The target is a molecular chaperone from Burkholderiaceae, possibly a single domain of it.

Target sequence: MKCASFRPDWLPPVTAVLAQMGAEISKSNGSGYAQIRCPIHGECNPSLSIHLERGNWRCFACGAAGGDVLELFRRARGLTFAQAARELGAWEGR

Starting nanobody, numbered sequentially along the chain: QVQLQESGGGLVQAGGSLRLSCAASRSMDDFEFNNWYRQPPGMQRELVATIAGDDWIYYADSVKGRFTISRDRARNTVYLQMNSLKPEDTGVYYCNAEEFDEELGRWESYWGQGTQVTVSS

Backbone model:
Amino acid sequence: MKCASFRPDWLPPVTAVLAQMGAEISKSNGSGYAQIRCPIHGECNPSLSIHLERGNWRCFACGAAGGDVLELFRRARGLTFAQAARELGAWEGR
Amino acid sequence: QVQLQESGGGLVQAGGSLRLSCAASRSMDDFEFNNWYRQPPGMQRELVATIAGDDWIYYADSVKGRFTISRDRARNTVYLQMNSLKPEDTGVYYCNAEEFDEELGRWESYWGQGTQVTVSS
């Protein structure tokens, strides 16, 4: 019998999550970071930096930060943790 | 430990210029981001400018076109060139450096002591 649980190894790559969010990604210059418009506070200028491998991120305009892309997706969409994990296909069971 | 020391603050007339410097005790290559913040009198601290390790730059709307952030890696120093200064630019300016701690999964932040900038009308 399996309990419902979060499966972090099932998360899509950061770039795929960003594409699903409709984010326009700048190219990294060798640091692994890209810049996007912040999906949390909404701004025309790209103010959020996210690492394309690790998924840690920080918005310099609103101060929001997180350690992975799931948290960014969750906060941008106003979702609970479980809802965000399910939408990204990283939830086992029902 | 990281130590950051600001210099270059002072009193200047509106329309004038100042250049702030921030010397770091360690290599600038250690940090993901180097920032300038300011705290106007009686207000919350606010971001002014950011320069990333790959030289990506962000400016707050209020300073775009007037302020320029730059970095000299050989001297471990970050600069803020402030032109066309206005009374509303008055405040304490802070140098800040940030890195992501992969082991703890969190951002770490280091702050200087601040340097006063006063713009008289």
């Amino acid at each position: 019998m399996k309990c419902a649980s979060f499966r972090p190894d099932w998360l899509p790559p950061v770039t795929a999550v960003l594409a699903q969010m409709g984010a326009e990604i700048s190219k990294s210059n060798g640091s692994g970071y890209a810049q996007i418009r912040c999906p949390i506070h909404g701004e025309c200028n790209p103010s959020l930096s996210i690492h394309l491998e690790r998924g840690n991120w920080r918005c310099f305009a609103c101060g929001a930060a997180g350690g992975d892309v799931l948290e960014l997706f969750r906060r941008a969409r106003g979702l609970t943790f479980a809802q965000a994990a399910r939408e990204l296909g990283a939830w086992e069971g029902r | 430990q990281v130590q950051l020391q600001e210099s270059g603050g002072g009193l200047v007339q509106a329309g004038g210029s100042l250049r702030l410097s921030c010397a770091a005790s360690r290599s600038m290559d250690d940090f993901e981001f180097n920032n300038w913040y300011r705290q106007p009198p009686g207000m919350q601290r606010e971001l002014v400018a950011t320069i990333a390790g790959d030289d990506w730059i962000y400016y707050a709307d209020s300073v775009k076109g007037r302020f320029t952030i730059s970095r000299d890696r050989a001297r471990n120093t970050v600069y803020l060139q402030m032109n066309s200064l206005k009374p509303e630019d008055t405040g304490v300016y802070y140098c800040n450096a940030e890195e992501f701690d992969e082991e703890l999964g969190r951002w770490e932040s280091y702050w200087g002591q601040g340097t006063q900038v006063t713009v008289s009308s």

All structures and binding effects described here are computed predictions, not measurements.

## Design 1: N35→G/F100→L

Binder N35 (CDR1) grazes target F60, and F100 (CDR3) packs against target N56 and G67. Owing to N35→G/F100→L, the predicted complex weakens sharply. No reliable binding arrangement emerges, perhaps because both side chains shrink, and the starting design is kept.

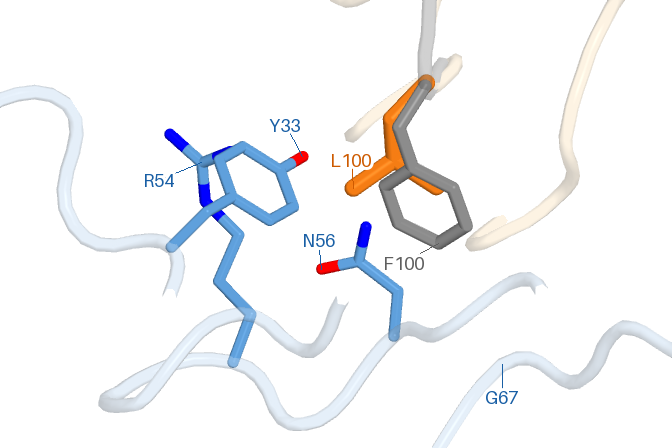
F100→L near target N56 and G67, with the old side chain gray, the new one orange and target residues blue. Only one of the repeated predictions is pictured each time, with dashes for its possible hydrogen bonds; the description keeps to bonds found in a majority of the models.

## Design 2: F31→L/E98→A

Binder F31 (CDR1) has no stable target contact, while E98 (CDR3) forms a salt bridge with target R58. Judged against the starting design, the variant's predicted hold is much firmer, and both substitutions are carried forward.

L31 still makes no lasting contact, but A98 rests against target F60. Binder N35 and Y37 also engage F60 and L47 reaches target A61, while T50 leaves F60 and D54 leaves target S31. A closer fit around F60 may outweigh the lost salt bridge, although neither substitution is tested alone.

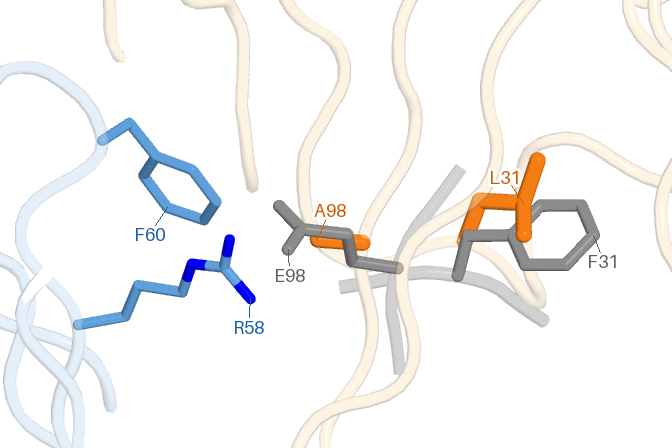
E98→A and F31→L, with target R58 and F60.

## Design 3: Y58→F/Y59→K/W107→M

In CDR2, binder Y58 hydrogen-bonds to target E43, and Y59 brushes target N45. W107 (CDR3) lies against target Y33, N56, W57, R58 and A65, with hydrogen bonds to the target backbone. The predicted effect on binding is strongly negative, and design 2 stands. The binder cannot be placed confidently, plausibly because it loses both a hydrogen-bonding hydroxyl and a broad indole ring.

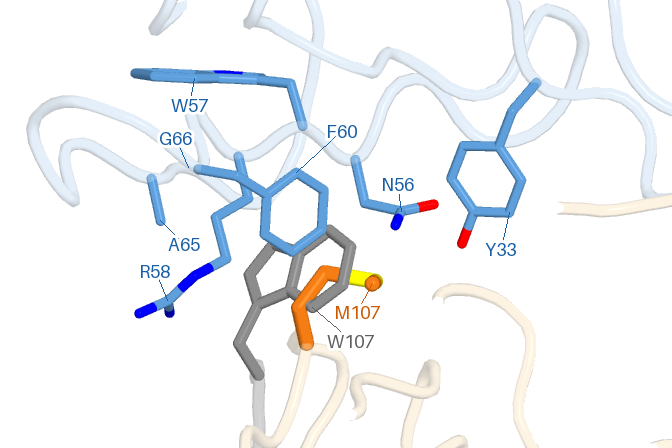
W107→M among target Y33, W57 and R58.

## Design 4: W56→S/F100→Q

Binder W56 (CDR2) packs against and hydrogen-bonds to target Q35, while F100 covers target N56 and G67. These substitutions, placed in the best design so far, shift predicted binding very unfavorably and are dropped. No dependable complex appears, possibly because smaller polar groups cannot replace two aromatic surfaces.

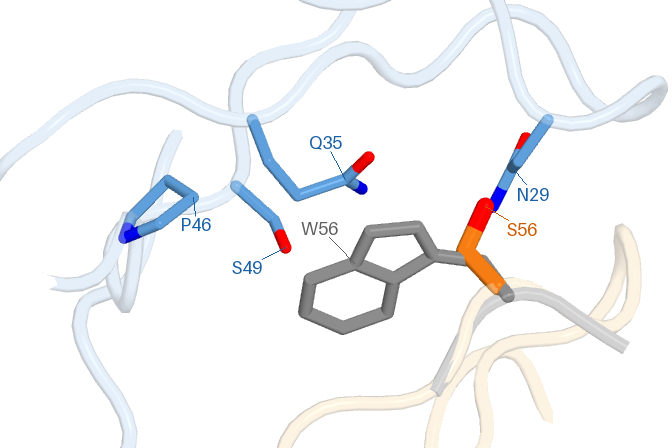
W56→S near target Q35 and P46, with the variant laid onto the earlier design's pose.

## Design 5: N35→F/D54→E/F100→M

Binder N35 contacts target F60, D54 (CDR2) shares a backbone hydrogen bond with target N29, and F100 meets target N56 and G67. With these substitutions, binding is expected to fall far below that of design 2, which is retained. The binder's position becomes uncertain. All three non-aromatic replacements of F100 have now fared badly, which suggests a ring matters, but each came with other changes.

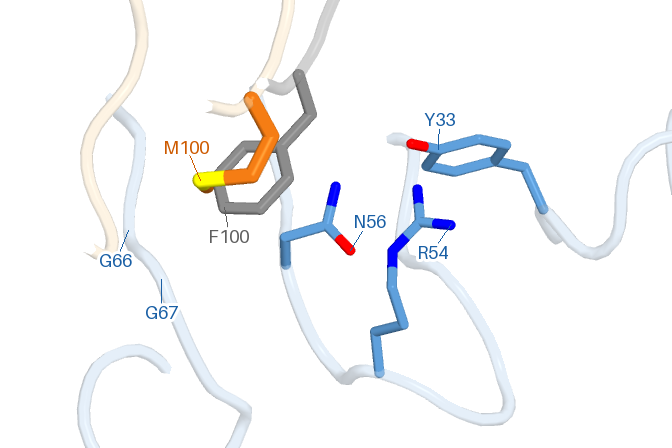
F100→M beside target N56 and G67.

## Design 6: N35→H/G53→F

Binder N35 sits against target F60, and G53 (CDR2) lightly touches target N29 and S31. Owing to N35→H/G53→F, the modelled complex weakens, and the pair is discarded. H35 keeps the F60 contact, F53 reaches target S31 and Y33, and D54 regains S31, but A98 loses F60. The added bulk may disturb the fit around that ring.

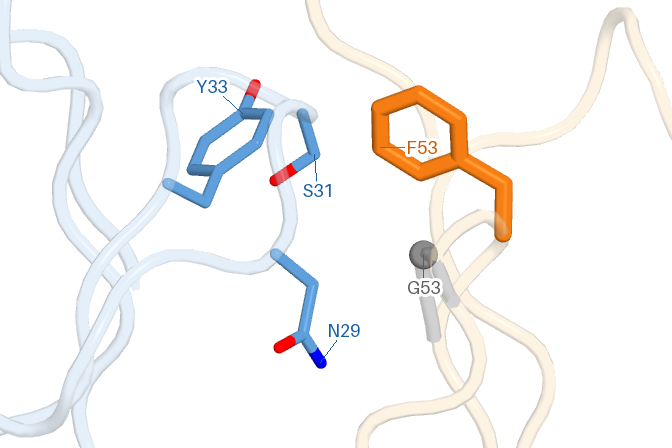
G53→F with target N29, S31 and Y33.

## Design 7: E32→D

Binder E32 (CDR1) packs against and hydrogen-bonds to target Y33 and forms a salt bridge with target R54. Judged against the best design so far, the variant's predicted hold is looser, so E32 stays. D32 still touches Y33 but makes neither polar bond, and binder K64 loses its hydrogen bond to target N45. Aspartate has the same charge but, one carbon shorter, probably lacks the reach.

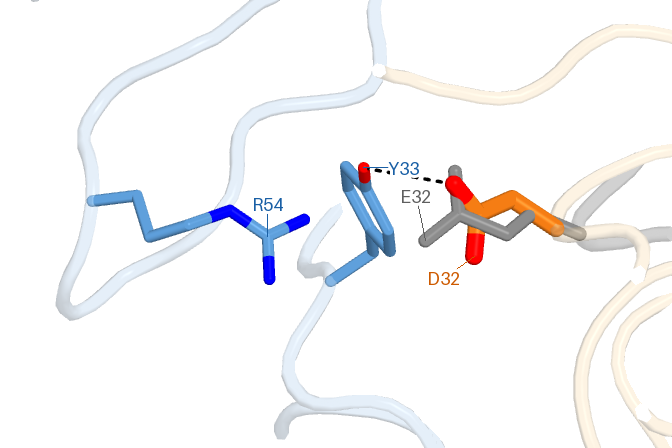
E32→D beside target Y33 and R54.

## Design 8: E32→R

This substitution reverses the charge of the binder residue that bonds to target Y33 and R54. The computed effect on binding is strongly negative, and design 2 remains the best so far. R32 keeps only the packing against Y33. Other contacts rearrange, with binder W56 and Y58 losing their hydrogen bonds to target Q35 and E43. A positive charge near R54 likely turns attraction into repulsion.

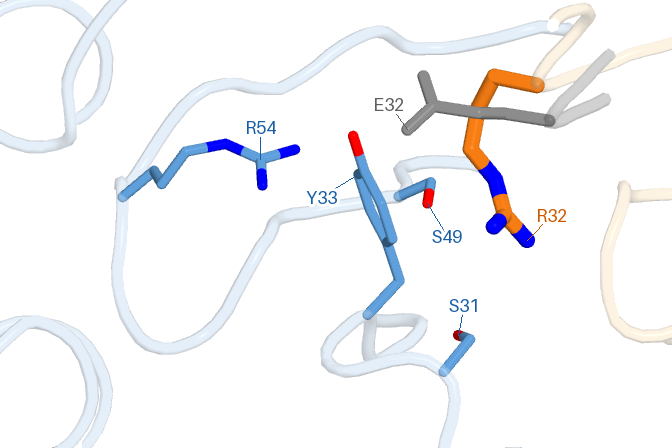
E32→R with target S31, Y33 and R54.

## Design 9: Y59→L

Binder Y59 only skims target N45. Placed in the best design so far, Y59→L shifts predicted binding favorably and is carried forward. L59 is just as peripheral, so the contacts do not explain the gain.

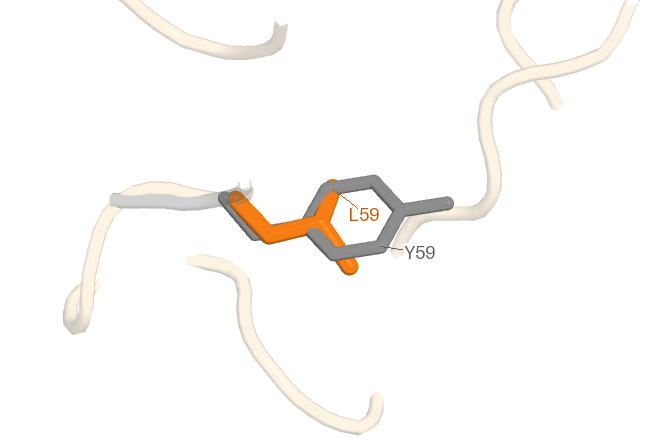
Y59→L, with no target residue close enough to be drawn.

## Design 10: W56→E/E102→F

Binder W56 engages target Q35, and E102 (CDR3) forms a salt bridge with target R54. With W56→E/E102→F, binding is expected to decrease greatly relative to design 9, which is kept. The model finds no convincing placement. Losing the ring at Q35, the charge pair at R54 or both could be responsible.

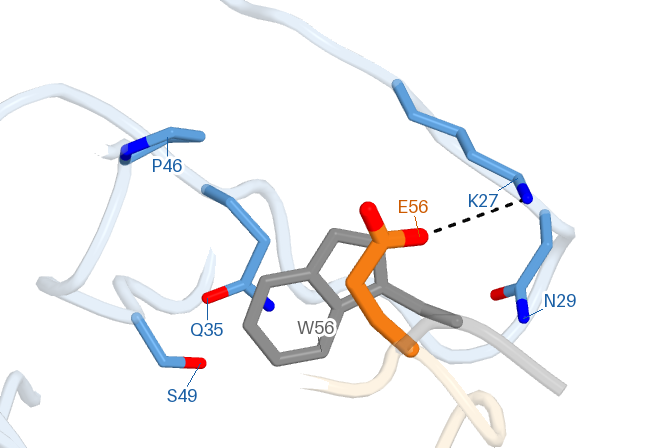
W56→E near target K27, N29 and Q35.

## Design 11: F33→Y/W56→T

Binder F33 (CDR1) nestles among target Y33, S49 and F60, and W56 lies against target Q35. Owing to F33→Y/W56→T, the predicted complex weakens markedly, and neither substitution is kept. The binding arrangement is again unresolved. The added hydroxyl may crowd a snug site, but the loss of W56 could also account for the result.

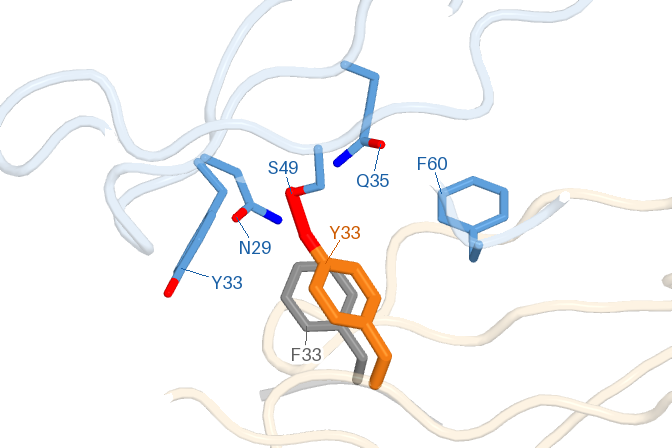
F33→Y among target Y33, S49 and F60.

## Design 12: E32→D

This substitution recurs, now alongside L59, with binder E32 still bonded to target Y33 and R54. Judged against design 9, the variant's predicted hold is much looser, and E32 again stays. D32 loses both polar bonds as before, and binder D54 loses its backbone bond to target N29. The repeat supports a need for glutamate's length.

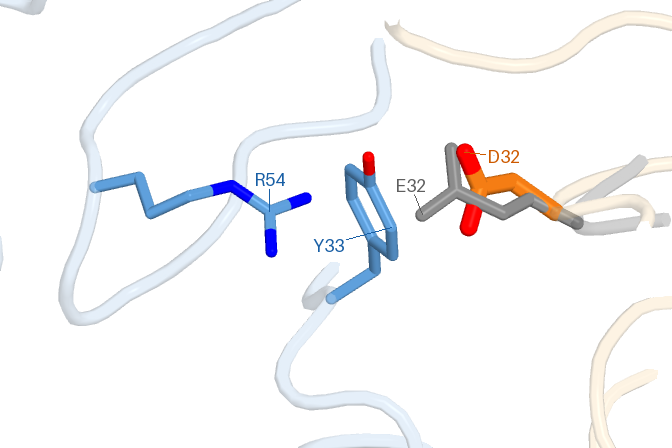
E32→D with target Y33 and R54.

## Design 13: E99→R/F100→W/S109→D

In CDR3, binder E99 has no stable target contact, F100 packs against target N56 and G67, and S109 grazes target R58. The predicted effect on binding is positive, and all three substitutions are carried forward.

R99 makes no persistent contact, W100 extends the packing to target R54, and D109 forms a salt bridge with R58, the charge partner given up in design 2. The larger ring and the new charge pair are both plausible contributors, but their shares cannot be separated.

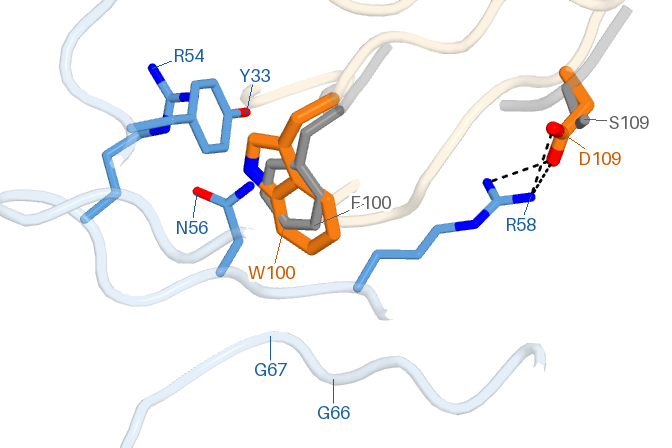
F100→W and S109→D with target R54, N56, R58 and G67.

## Design 14: D54→N

Binder D54 touches target N29 and shares a backbone hydrogen bond with it. Placed in design 13, D54→N leaves predicted binding about where it was and is not adopted. N54 loses the packing but keeps the backbone bond, suggesting that the charge matters little here.

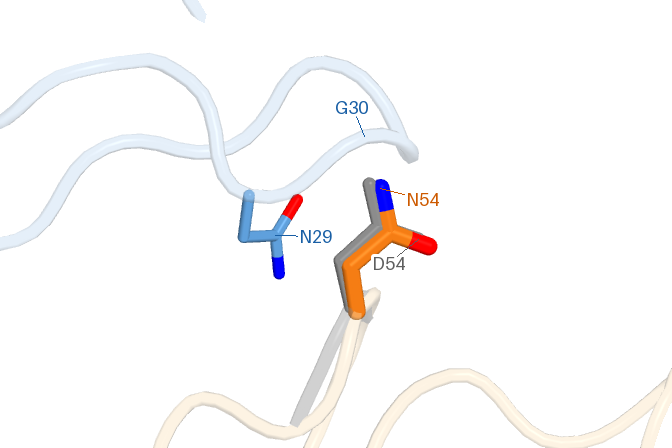
D54→N beside target N29 and G30.

## Design 15: W56→D/E102→D

Binder W56 rests on target Q35, and E102 pairs with target R54. With W56→D/E102→D, binding is expected to decrease relative to design 13, which stands. D56 only brushes target K27, S28 and Q35, D102 loses the salt bridge, and binder D54 loses its bond to target N29. Both aspartates appear too short to replace the original contacts.

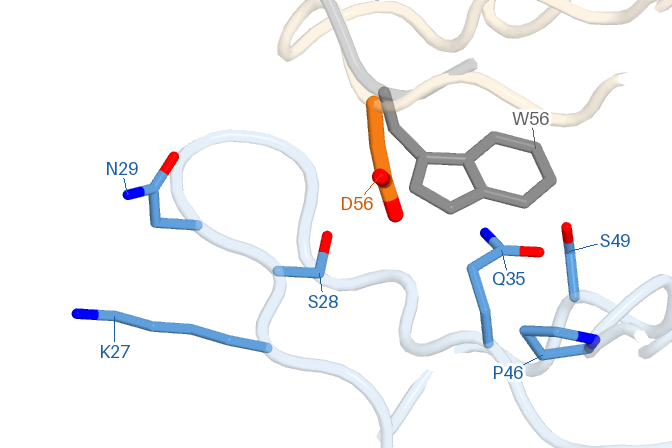
W56→D near target K27, S28 and Q35.

## Design 16: W107→S

Binder W107 packs against target Y33, W57 and R58 and hydrogen-bonds to the W57 backbone. Owing to W107→S, the modelled complex weakens greatly, and the substitution is dropped. S107 makes only a hydrogen bond to R58, which apparently cannot replace the indole's broad surface and backbone bond.

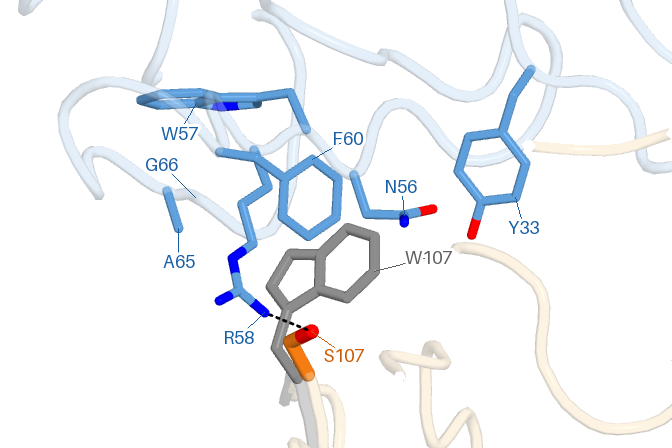
W107→S with target Y33, W57 and R58.

## Final design and target preferences

The best design overall is design 13, which carries F31→L/Y59→L/E98→A/E99→R/F100→W/S109→D. It is predicted to bind far better than the starting nanobody, with a confidently modelled interface.

Final sequence: QVQLQESGGGLVQAGGSLRLSCAASRSMDDLEFNNWYRQPPGMQRELVATIAGDDWIYLADSVKGRFTISRDRARNTVYLQMNSLKPEDTGVYYCNAARWDEELGRWEDYWGQGTQVTVSS

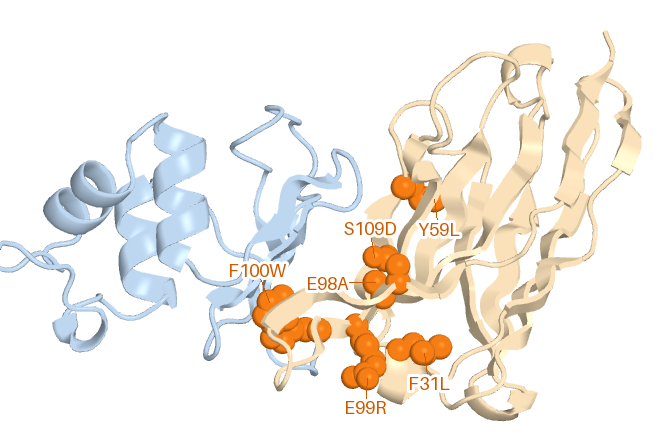
The final complex, with the target pale blue, the binder pale orange and side chains that differ from the start as orange spheres.

The predictions favor large aromatic side chains on the binder: W107 against target Y33, W57 and R58, W100 against target R54, N56 and G67, and W56 against target Q35. They also favor acidic residues that reach the target's arginines, with E32 and E102 at R54 and D109 at R58. The evidence is clearest for E32 and W107, which were each changed alone.

Around target F60, the favored arrangement combines binder F33, N35, Y37 and L47 with a small residue, alanine, at 98. Binder Y58 hydrogen-bonds to target E43, and framework D61 and K64 to target N45. Leucine is preferred to tyrosine at binder position 59 for reasons that remain unclear, and position 54 accepts aspartate or asparagine.

The predictions argue against shortening or reversing the charge of binder E32 and against removing the W107 ring. Less certainly, because these changes came in combination, they also disfavor non-aromatic residues at binder positions 56 and 100, replacing E102, and added bulk at 35 and 53.